# Design review: a minibinder against a Pseudomonadota protein adenylyltransferase

The target is a protein adenylyltransferase from Pseudomonadota.

Target sequence: MIDKYGVSHDPDCYPNTSVLINRLSITDEDTLALAERDFTKVRAEHFEPEFEQFNLQYLCKIHFTLFQDLYRWAGKIRSVDITKGQTRFCHVHNIERETERLFIQLNNDNLLRNLPFDAFIKRISHYYCELNVIHPFREGNGRVQRIFFEILAINAGYEICWEGINLKEWVDANQAGYFGDLHPLEKLFERITVYIDVQQGYKEHWTDSPR

Starting binder: MRMTFREFAEATGDPEVLEEFLEEKGLDPDDELTLLSQTTDENGDRVFFFFSNGEAYVLRVPR

The predicted pose of the binder on its target:
């Protein structure tokens, strides 16, 4: 059986299944998905964002935080090649180098700070797409990437509101970006990104704390 | 939802399954847990997701 990343006879899965081996001994795909949702939500709610560490180590820290209850490989880049439909992701031998190069570029871009809205949208779409093409983890890339870029955006003075994006629309935009057309992704980010009012404090926006 | 394992026993519908689980995991019946959710798996078993003492647990109650 082939999982959503096209891996057959995956040593990371229980035999003859597409269910990832996990620390909770769950062998039912739907049950694992629910456990993953519930445990990662709790870990995300207690995650304290850091605003001066936009690098591979921080990306891995976010992944570990979210997935530590489920997978022994939480916080570690993948060791198998993966694909999704017609999308082939970065070869395992290149993940660390390409991800580090991308984040060096991001830091040289001043972490996208002091950009007017239109420039910010174009640049965050570029970096989001590039990281998505790399796809550093066996699973959880989407959530880790969304958290990483939420924190990056807040640090740059913007808030990303993922609520209201249709799943198909999001998938189609990212696929277009993979093939070289960033306009769909830029339009999505333009729609969901707003300027942060400095008086409210960006830590409050991040936590979604009750008021 | 926070509760003790003694209180949780009523929610499981099978206190003996919970007692065996606690013994296996080395958990104290008077310790607290934070119940996250419950579901029914493909076999019809009730499955509970919770934290206790900073650790994640899954309890399966056969049905």
């Amino acid at each position: 059986m082939i999982d959503k990343y096209g891996v057959s006879h995956d040593p990371d899965c229980y035999p003859n299944t597409s269910v990832l081996i996990n620390r909770l001994s769950i062998t039912d795909e739907d049950t694992l998905a629910l456990a993953e949702r519930d445990f990662t939500k709790v870990r995300a709610e207690h995650f304290e964002p850091e605003f001066e560490q936009f690098n591979l180590q921080y990306l891995c820290k976010i992944h570990f935080t979210l997935f530590q209850d489920l997978y022994r490989w939480a916080g570690k880049i993948r060791s198998v090649d993966i694909t999704k439909g017609q999308t082939r992701f970065c070869h395992v031998h290149n993940i660390e180098r390409e991800t580090e190069r991308l984040f060096i570029q991001l830091n040289n871009d001043n972490l996208l700070r002091n950009l007017p809205f239109d420039a910010f949208i174009k640049r965050i779409s570029h970096y989001y797409c590039e990281l998505n093409v790399i796809h550093p983890f066996r699973e959880g890339n989407g959530r880790v990437q969304r958290i990483f870029f939420e924190i990056l955006a807040i640090n740059a003075g913007y808030e990303i509101c993922w609520e209201g994006i249709n799943l198909k629309e999001w998938v189609d935009a990212n696929q277009a970006g993979y093939f070289g057309d960033l306009h769909p992704l830029e339009k999505l980010f333009e729609r969901i990104t707003v300027y942060i009012d400095v008086q409210q404090g960006y830590k409050e926006h991040w936590t979604d704390s009750p008021r | 939802m926070r509760m003790t394992f003694r209180e949780f026993a009523e929610a499981t519908g099978d206190p003996e399954v919970l007692e065996e689980f606690l013994e296996e995991k080395g958990l104290d019946p008077d310790d607290e847990l934070t119940l996250l959710s419950q579901t029914t798996d493909e076999n019809g078993d009730r499955v509970f997701f919770f934290f206790s003492n900073g650790e994640a647990y899954v309890l399966r109650v056969p049905r």

All structures and outcomes here are computed predictions, and none has been checked by experiment.

## The sheet facing the target's helix

F49D probably impaired binding, so the starting design remained the running best. On binder strand 3, Phe49 had rested against the target's Thr31, Leu34, Ala35 and Phe39. Aspartate lost Thr31 and Leu34 and sat close to the target's Asp38. A carboxylate on a largely nonpolar surface, beside another negative charge, likely cost more than a new hydrogen bond from binder Arg60 to target Thr31 could repay.

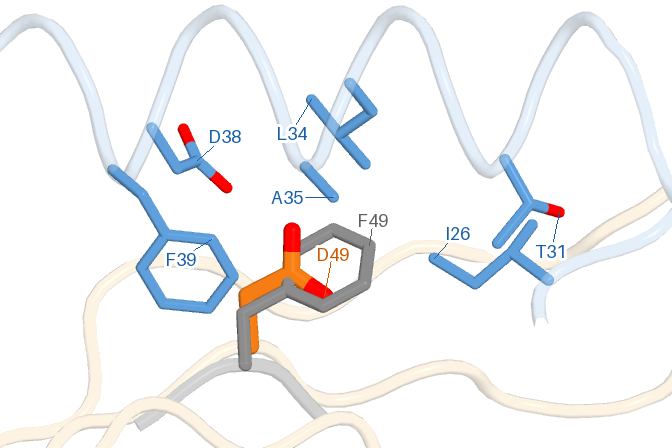
F49D, with the old side chain in gray, the new one in orange, and target residues including Leu34, Ala35, Asp38 and Phe39 in blue. Throughout, dashed lines are the polar contacts of just the one model drawn; the text follows the consensus of the predictions, so the two can differ.

Relative to the running best, Y57M gave a binder predicted to be about equivalent, and it was not kept. Tyrosine and methionine at this strand 4 position both only grazed the target's Phe39, so little changed at the interface.

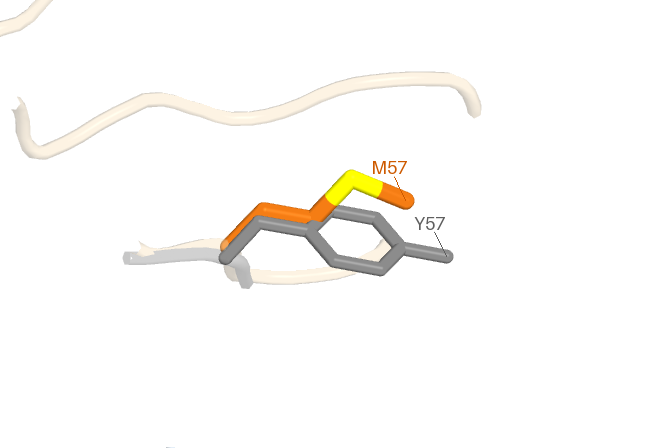
Y57M, with no target residue near enough to be drawn.

Of the running best and the S37K/F51W/Y57I mutant, the better predicted binder was the running best, by far. On binder strand 2, Ser37 had hydrogen-bonded to the target's Asp38. Lysine made a salt bridge there but also approached the target's positively charged Arg37. Binder Trp51 touched the same residues as Phe51, and Ile57 stayed marginal. Repulsion or added bulk may have been responsible, though the substitutions were not separated.

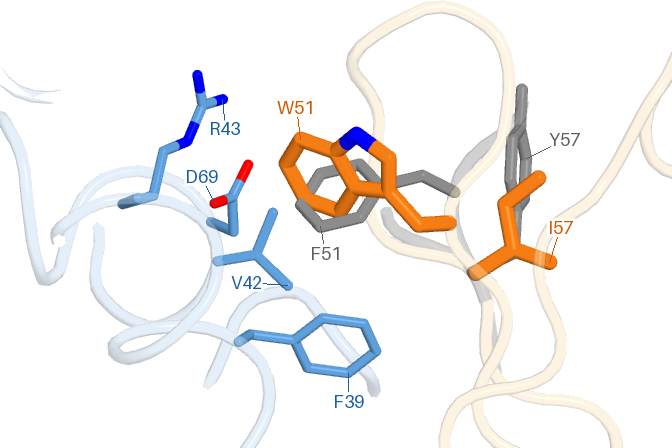
F51W and Y57I, with target Phe39, Val42, Arg43 and Asp69.

Given S37Y and A56Q, expected binding was greatly diminished. The mutant could not be placed reliably on the target, leaving its contacts unknown. Both substitutions enlarged small binder residues: Ser37 beside the target's Asp38, and Ala56, on strand 4, against its Phe39 and Asp69. Crowding at either site is plausible.

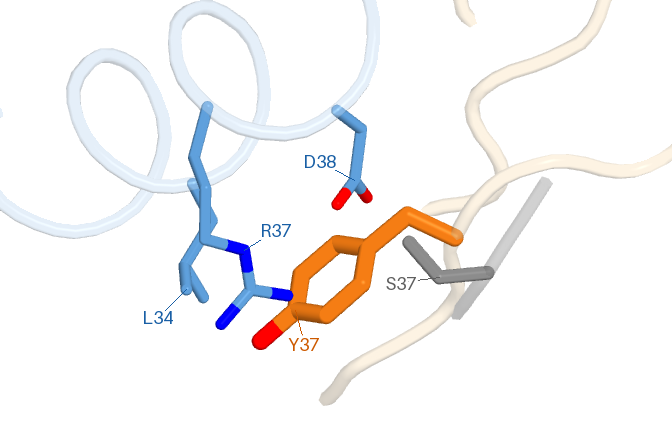
S37Y overlaid on the earlier design's pose, with target Leu34, Arg37 and Asp38.

With F51M, the modelled complex seemed more tightly bound, and this mutant became the running best. On binder strand 3, Phe51 had touched the target's Phe39, Val42, Arg43 and Asp69. Methionine kept the hydrophobic partners and withdrew from the charged ones. A slim, flexible side chain may fit this boundary between nonpolar and charged surface better than a rigid ring.

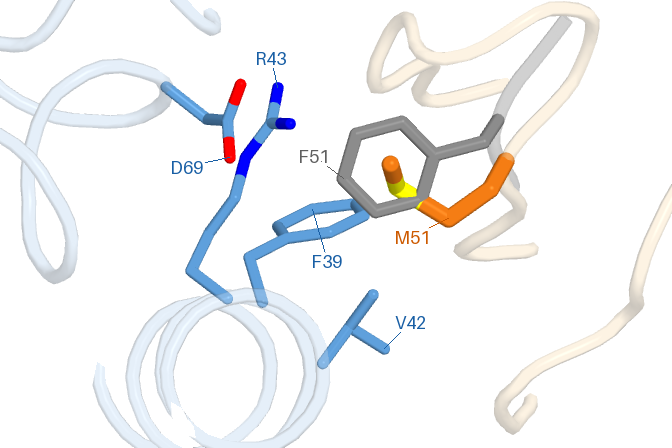
F51M, with target Phe39, Val42, Arg43 and Asp69.

F50S probably impaired binding severely, and the prediction gave no dependable pose. Binder Phe50 had hardly reached the target's Phe39. Side chains alternate sides along a strand, and its neighbours 49 and 51 faced the target, so Phe50 likely pointed into the binder's core, where a small polar serine would leave a cavity.

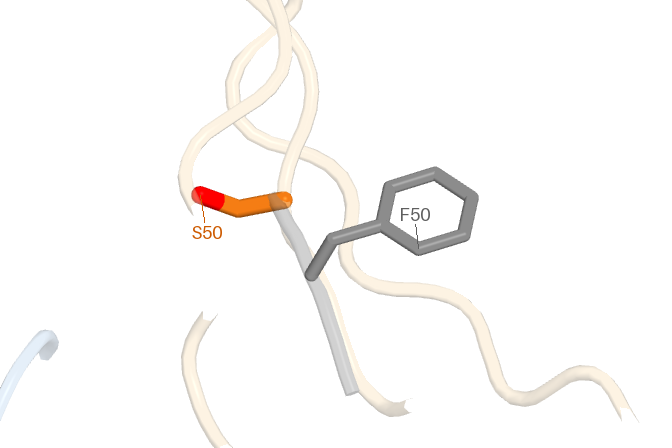
F50S overlaid on the earlier design's pose, with no target residue close enough to show.

Relative to the running best, L36Y made the design a far poorer predicted binder. On binder strand 2, Leu36 had nestled against the target's Asp38, Phe39 and Val42. With tyrosine, the binder's placement became uncertain, which suggests that the site could not accommodate a long, rigid ring with a polar tip.

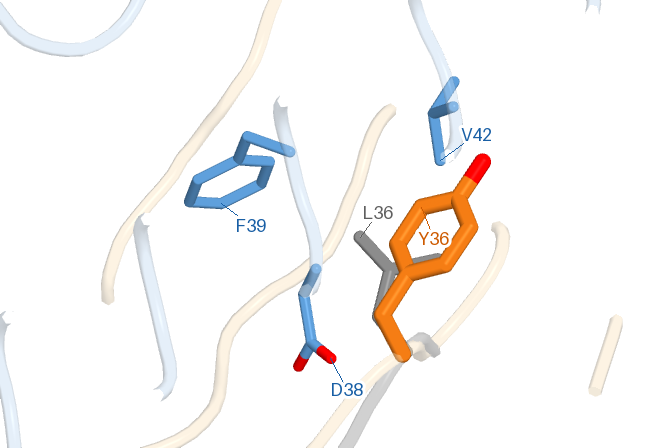
L36Y overlaid on the earlier design's pose, with target Asp38, Phe39 and Val42.

## The central strand and the loops at the rim

Between the running best and the F49I/G54D mutant, the prediction favored the mutant, and both substitutions were carried forward with F51M. Binder Ile49 kept the target's Leu34, Ala35 and Phe39 and exchanged Thr31 for Asp38, covering this patch without the charge that aspartate had brought. In the loop between binder strands 3 and 4, Asp54 retained glycine's backbone hydrogen bond to the target's Arg43 and added a salt bridge to it. Binder Ser37 and Val58 also gained contact with target Leu34 and Ile26, respectively. Neither substitution was tested alone.

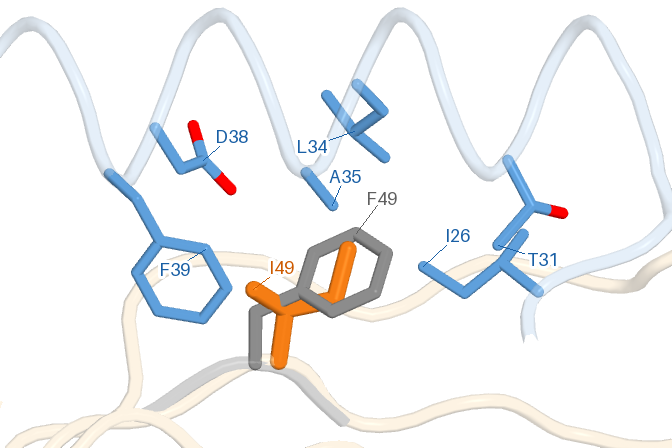
F49I, with target Ile26, Thr31, Leu34, Ala35, Asp38 and Phe39.

Given L36M, V47A and D54E, binding was expected to diminish. Binder Met36 kept leucine's partners, and Ala47, like valine, only brushed the target's Thr31. Binder Glu54 held the backbone hydrogen bond to target Arg43 but lost the salt bridge, while binder Ile49 slipped away from target Asp38. These changes did not single out a cause.

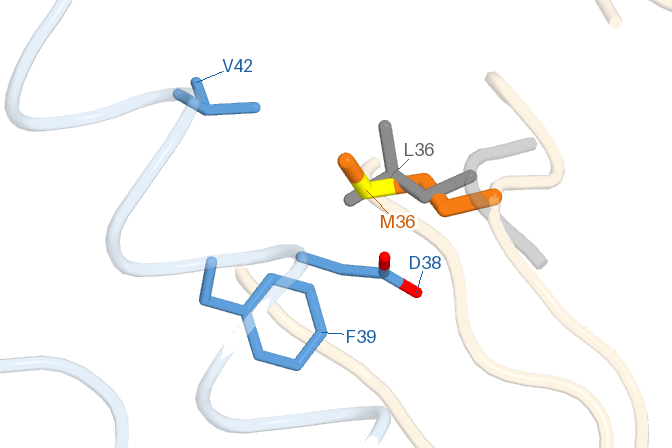
L36M, with target Asp38, Phe39 and Val42.

With E7Q, F50L and E55K, the modelled complex seemed more loosely bound. Binder positions 7, in the first helix, and 55, on strand 4, had no consistent contact with the target before or after, and position 50 remained peripheral. The contacts did not explain the loss; poorer core packing or a less negative net charge might have contributed.

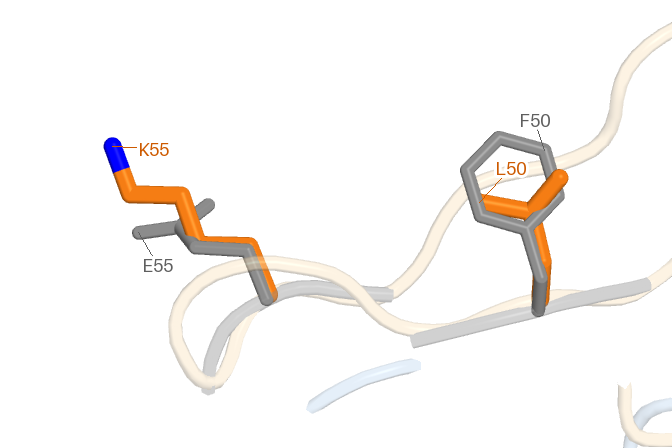
F50L and E55K, with no target residue within drawing distance.

E42Y, M51Y and R60S together probably impaired binding greatly. In a binder loop, Tyr42 removed a like-charge pairing with the target's Asp28 but lost Glu42's backbone hydrogen bond to it. Binder Tyr51 spread from target Phe39 onto Val42 and Asp69 and hydrogen-bonded to Arg43 and Asp69, while binder Asp54 lost its backbone bond to Arg43. Binder position 60 had no lasting contact either way. A penalty for restoring a ring at 51 would agree with F51M, although this mutant did not isolate it.

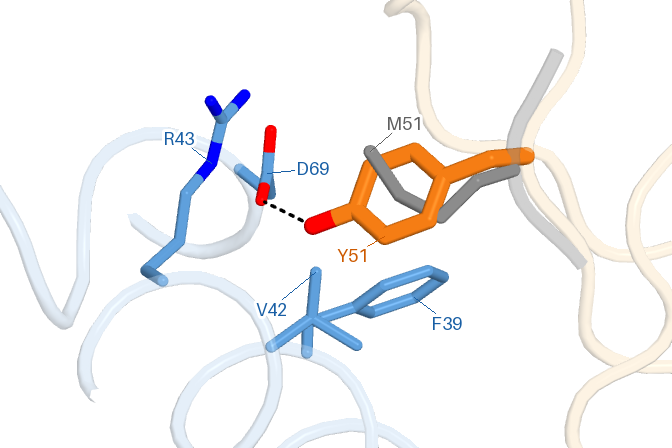
M51Y, with target Phe39, Val42, Arg43 and Asp69.

Relative to the running best, Y57F gave a roughly equivalent predicted binder and was not retained. Either ring scarcely met the target's Phe39. Together with Y57M, this suggested that binder position 57 needed neither its hydroxyl nor its ring.

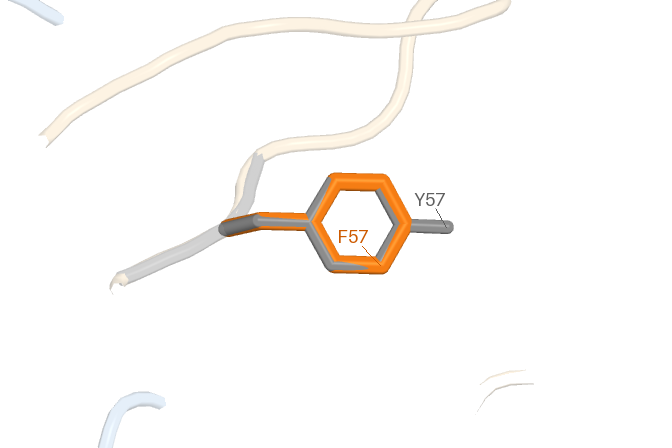
Y57F, with no target residue near enough to be drawn.

Of the running best and the L36K/A56H/R60N mutant, the running best was much the better predicted binder. The mutant had no well-defined pose. Lysine put a charge where binder Leu36 had met the target's hydrophobic Phe39 and Val42, and histidine put a ring where binder Ala56 had lain against target Phe39 and Asp69. Either seems a likelier cause than replacing binder Arg60, which had not been steadily engaged.

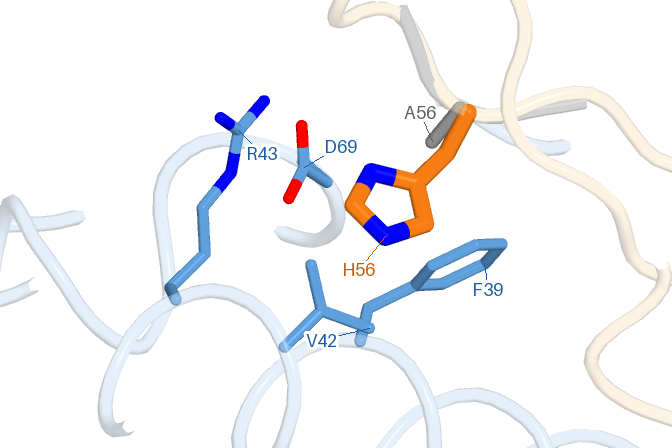
A56H overlaid on the earlier design's pose, with target Phe39, Val42, Arg43 and Asp69.

Given F50Y, expected binding fell sharply. Binder Tyr50 skimmed the target's Phe39 just as phenylalanine had, and the loss of contact between binder Ile49 and target Asp38 seemed too small to explain the result. If position 50 faces the core, the added hydroxyl may be costly to bury, a reading that also fits the serine and leucine mutants.

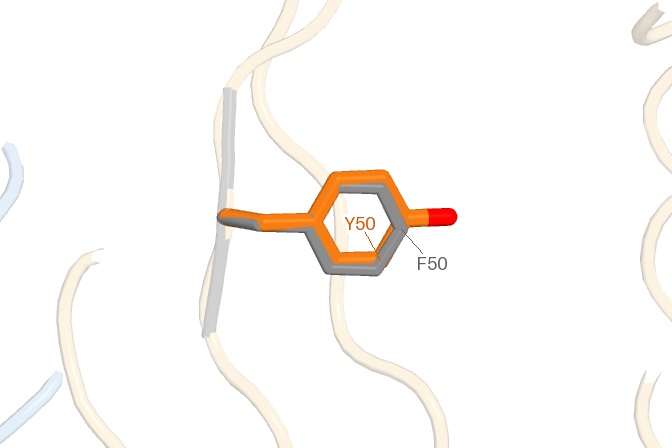
F50Y, with no target residue close enough to show.

With D54K, the modelled complex seemed about as tightly bound, and the binder kept Asp54. Lysine lost the salt bridge to the target's Arg43 but preserved the backbone hydrogen bond, and binder Val47 gained contact with target Thr31. Since reversing the charge was tolerated, the salt bridge probably contributed little.

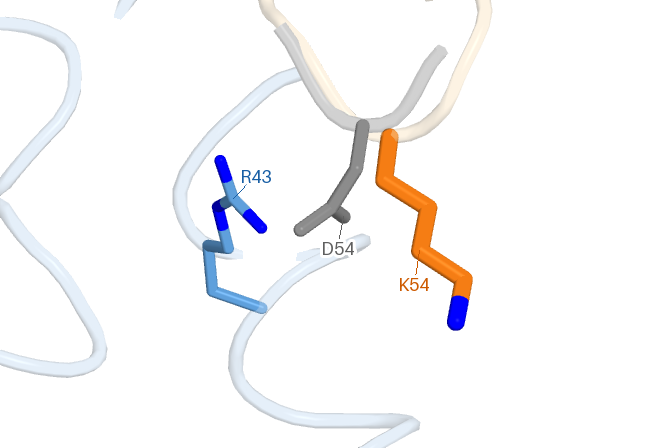
D54K, with target Arg43.

## The flanking strands

L36R, E42H and A56F together probably weakened binding by a wide margin, and no trustworthy pose emerged. The mutant again combined a positive charge at binder position 36 with a ring at 56, so it may have disrupted packing around the target's Phe39. The effect of replacing binder Glu42, beside target Asp28, could not be separated out.

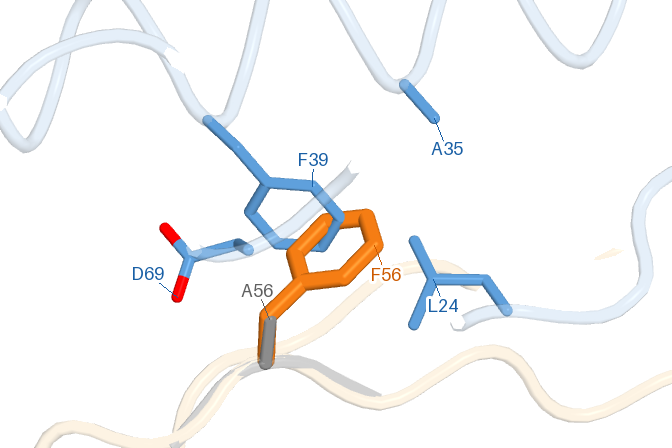
A56F overlaid on the earlier design's pose, with target Leu24, Ala35, Phe39 and Asp69.

Relative to the running best, E32D, A56G and V58A made the design a better predicted binder, and all were carried forward. Binder Gly56 gave up alanine's packing against the target's Phe39 and Asp69 and formed a backbone hydrogen bond to Asp69. Binder Ala58 still reached target Leu24 and Ile26, while position 32 stayed out of steady contact. Elsewhere, binder Val47 gained target Thr31 and Ile49 lost target Asp38. Smaller side chains may have let strand 4 settle closer, but the gain belongs to the set.

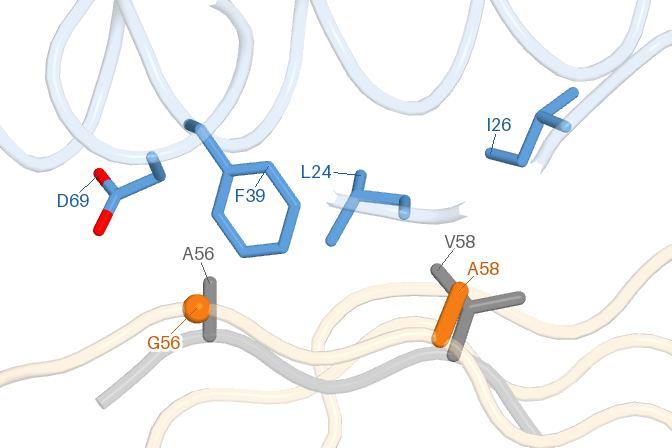
A56G and V58A, with target Leu24, Ile26, Phe39 and Asp69.

Between the new running best and the S37I mutant, the prediction strongly favored the running best. Isoleucine touched the target's Leu34 and Asp38 but could not replace serine's hydrogen bond to Asp38, and binder Thr39 and Ile49 both lost contact with Leu34. The branched side chain likely deprived the carboxylate of a partner and propped the sheet away from the helix.

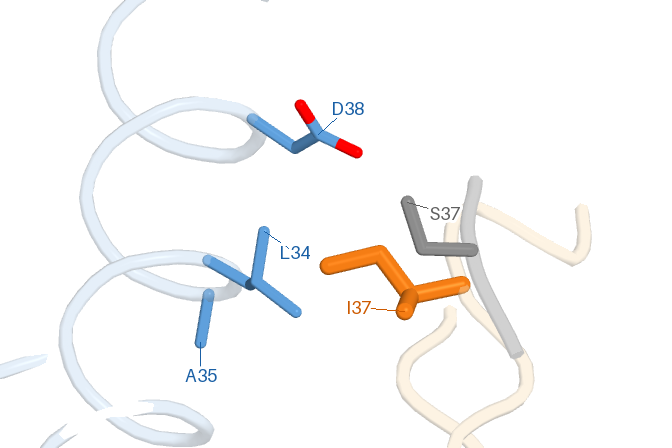
S37I, with target Leu34, Ala35 and Asp38.

## The whole interface

The best design carried E32D, F49I, F51M, G54D, A56G and V58A. It was predicted to bind far better than the starting design, with a confidently modelled interface.

Final binder: MRMTFREFAEATGDPEVLEEFLEEKGLDPDDDLTLLSQTTDENGDRVFIFMSNDEGYALRVPR

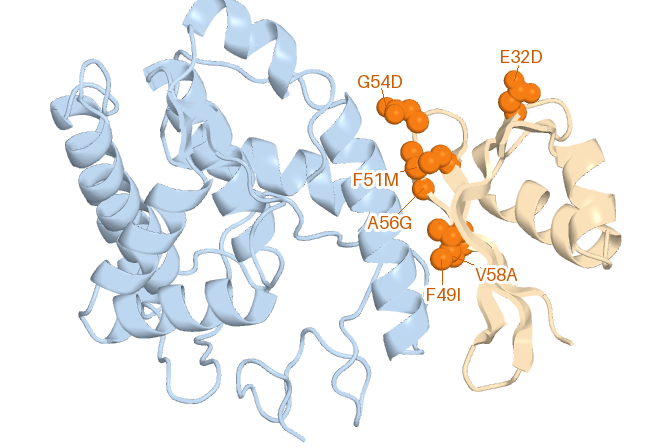
The final complex, with the target in pale blue, the binder in pale orange and side chains that differ from the start as orange spheres.

The predictions favor a sheet that covers the target's Leu34, Ala35, Phe39 and Val42 with medium-sized, nonaromatic hydrophobic side chains: leucine at binder position 36, isoleucine at 49 and methionine at 51. Around them, they favor small binder residues: Ser37 hydrogen-bonded to target Asp38 and, as tested together, Gly56 offering its backbone to target Asp69 and Ala58 against target Leu24 and Ile26. At binder position 54, the backbone bond to target Arg43 persisted with every side chain tried, and charge seemed to matter little. Position 57 tolerated methionine or phenylalanine.

The same predictions argue for keeping binder Phe50, which probably supports the fold, and against an acid at 49, a larger residue at 37 or a ring at 36 or 51. Positive charge at 36 and bulk at 56 also look best avoided, although those appeared only in combined mutants.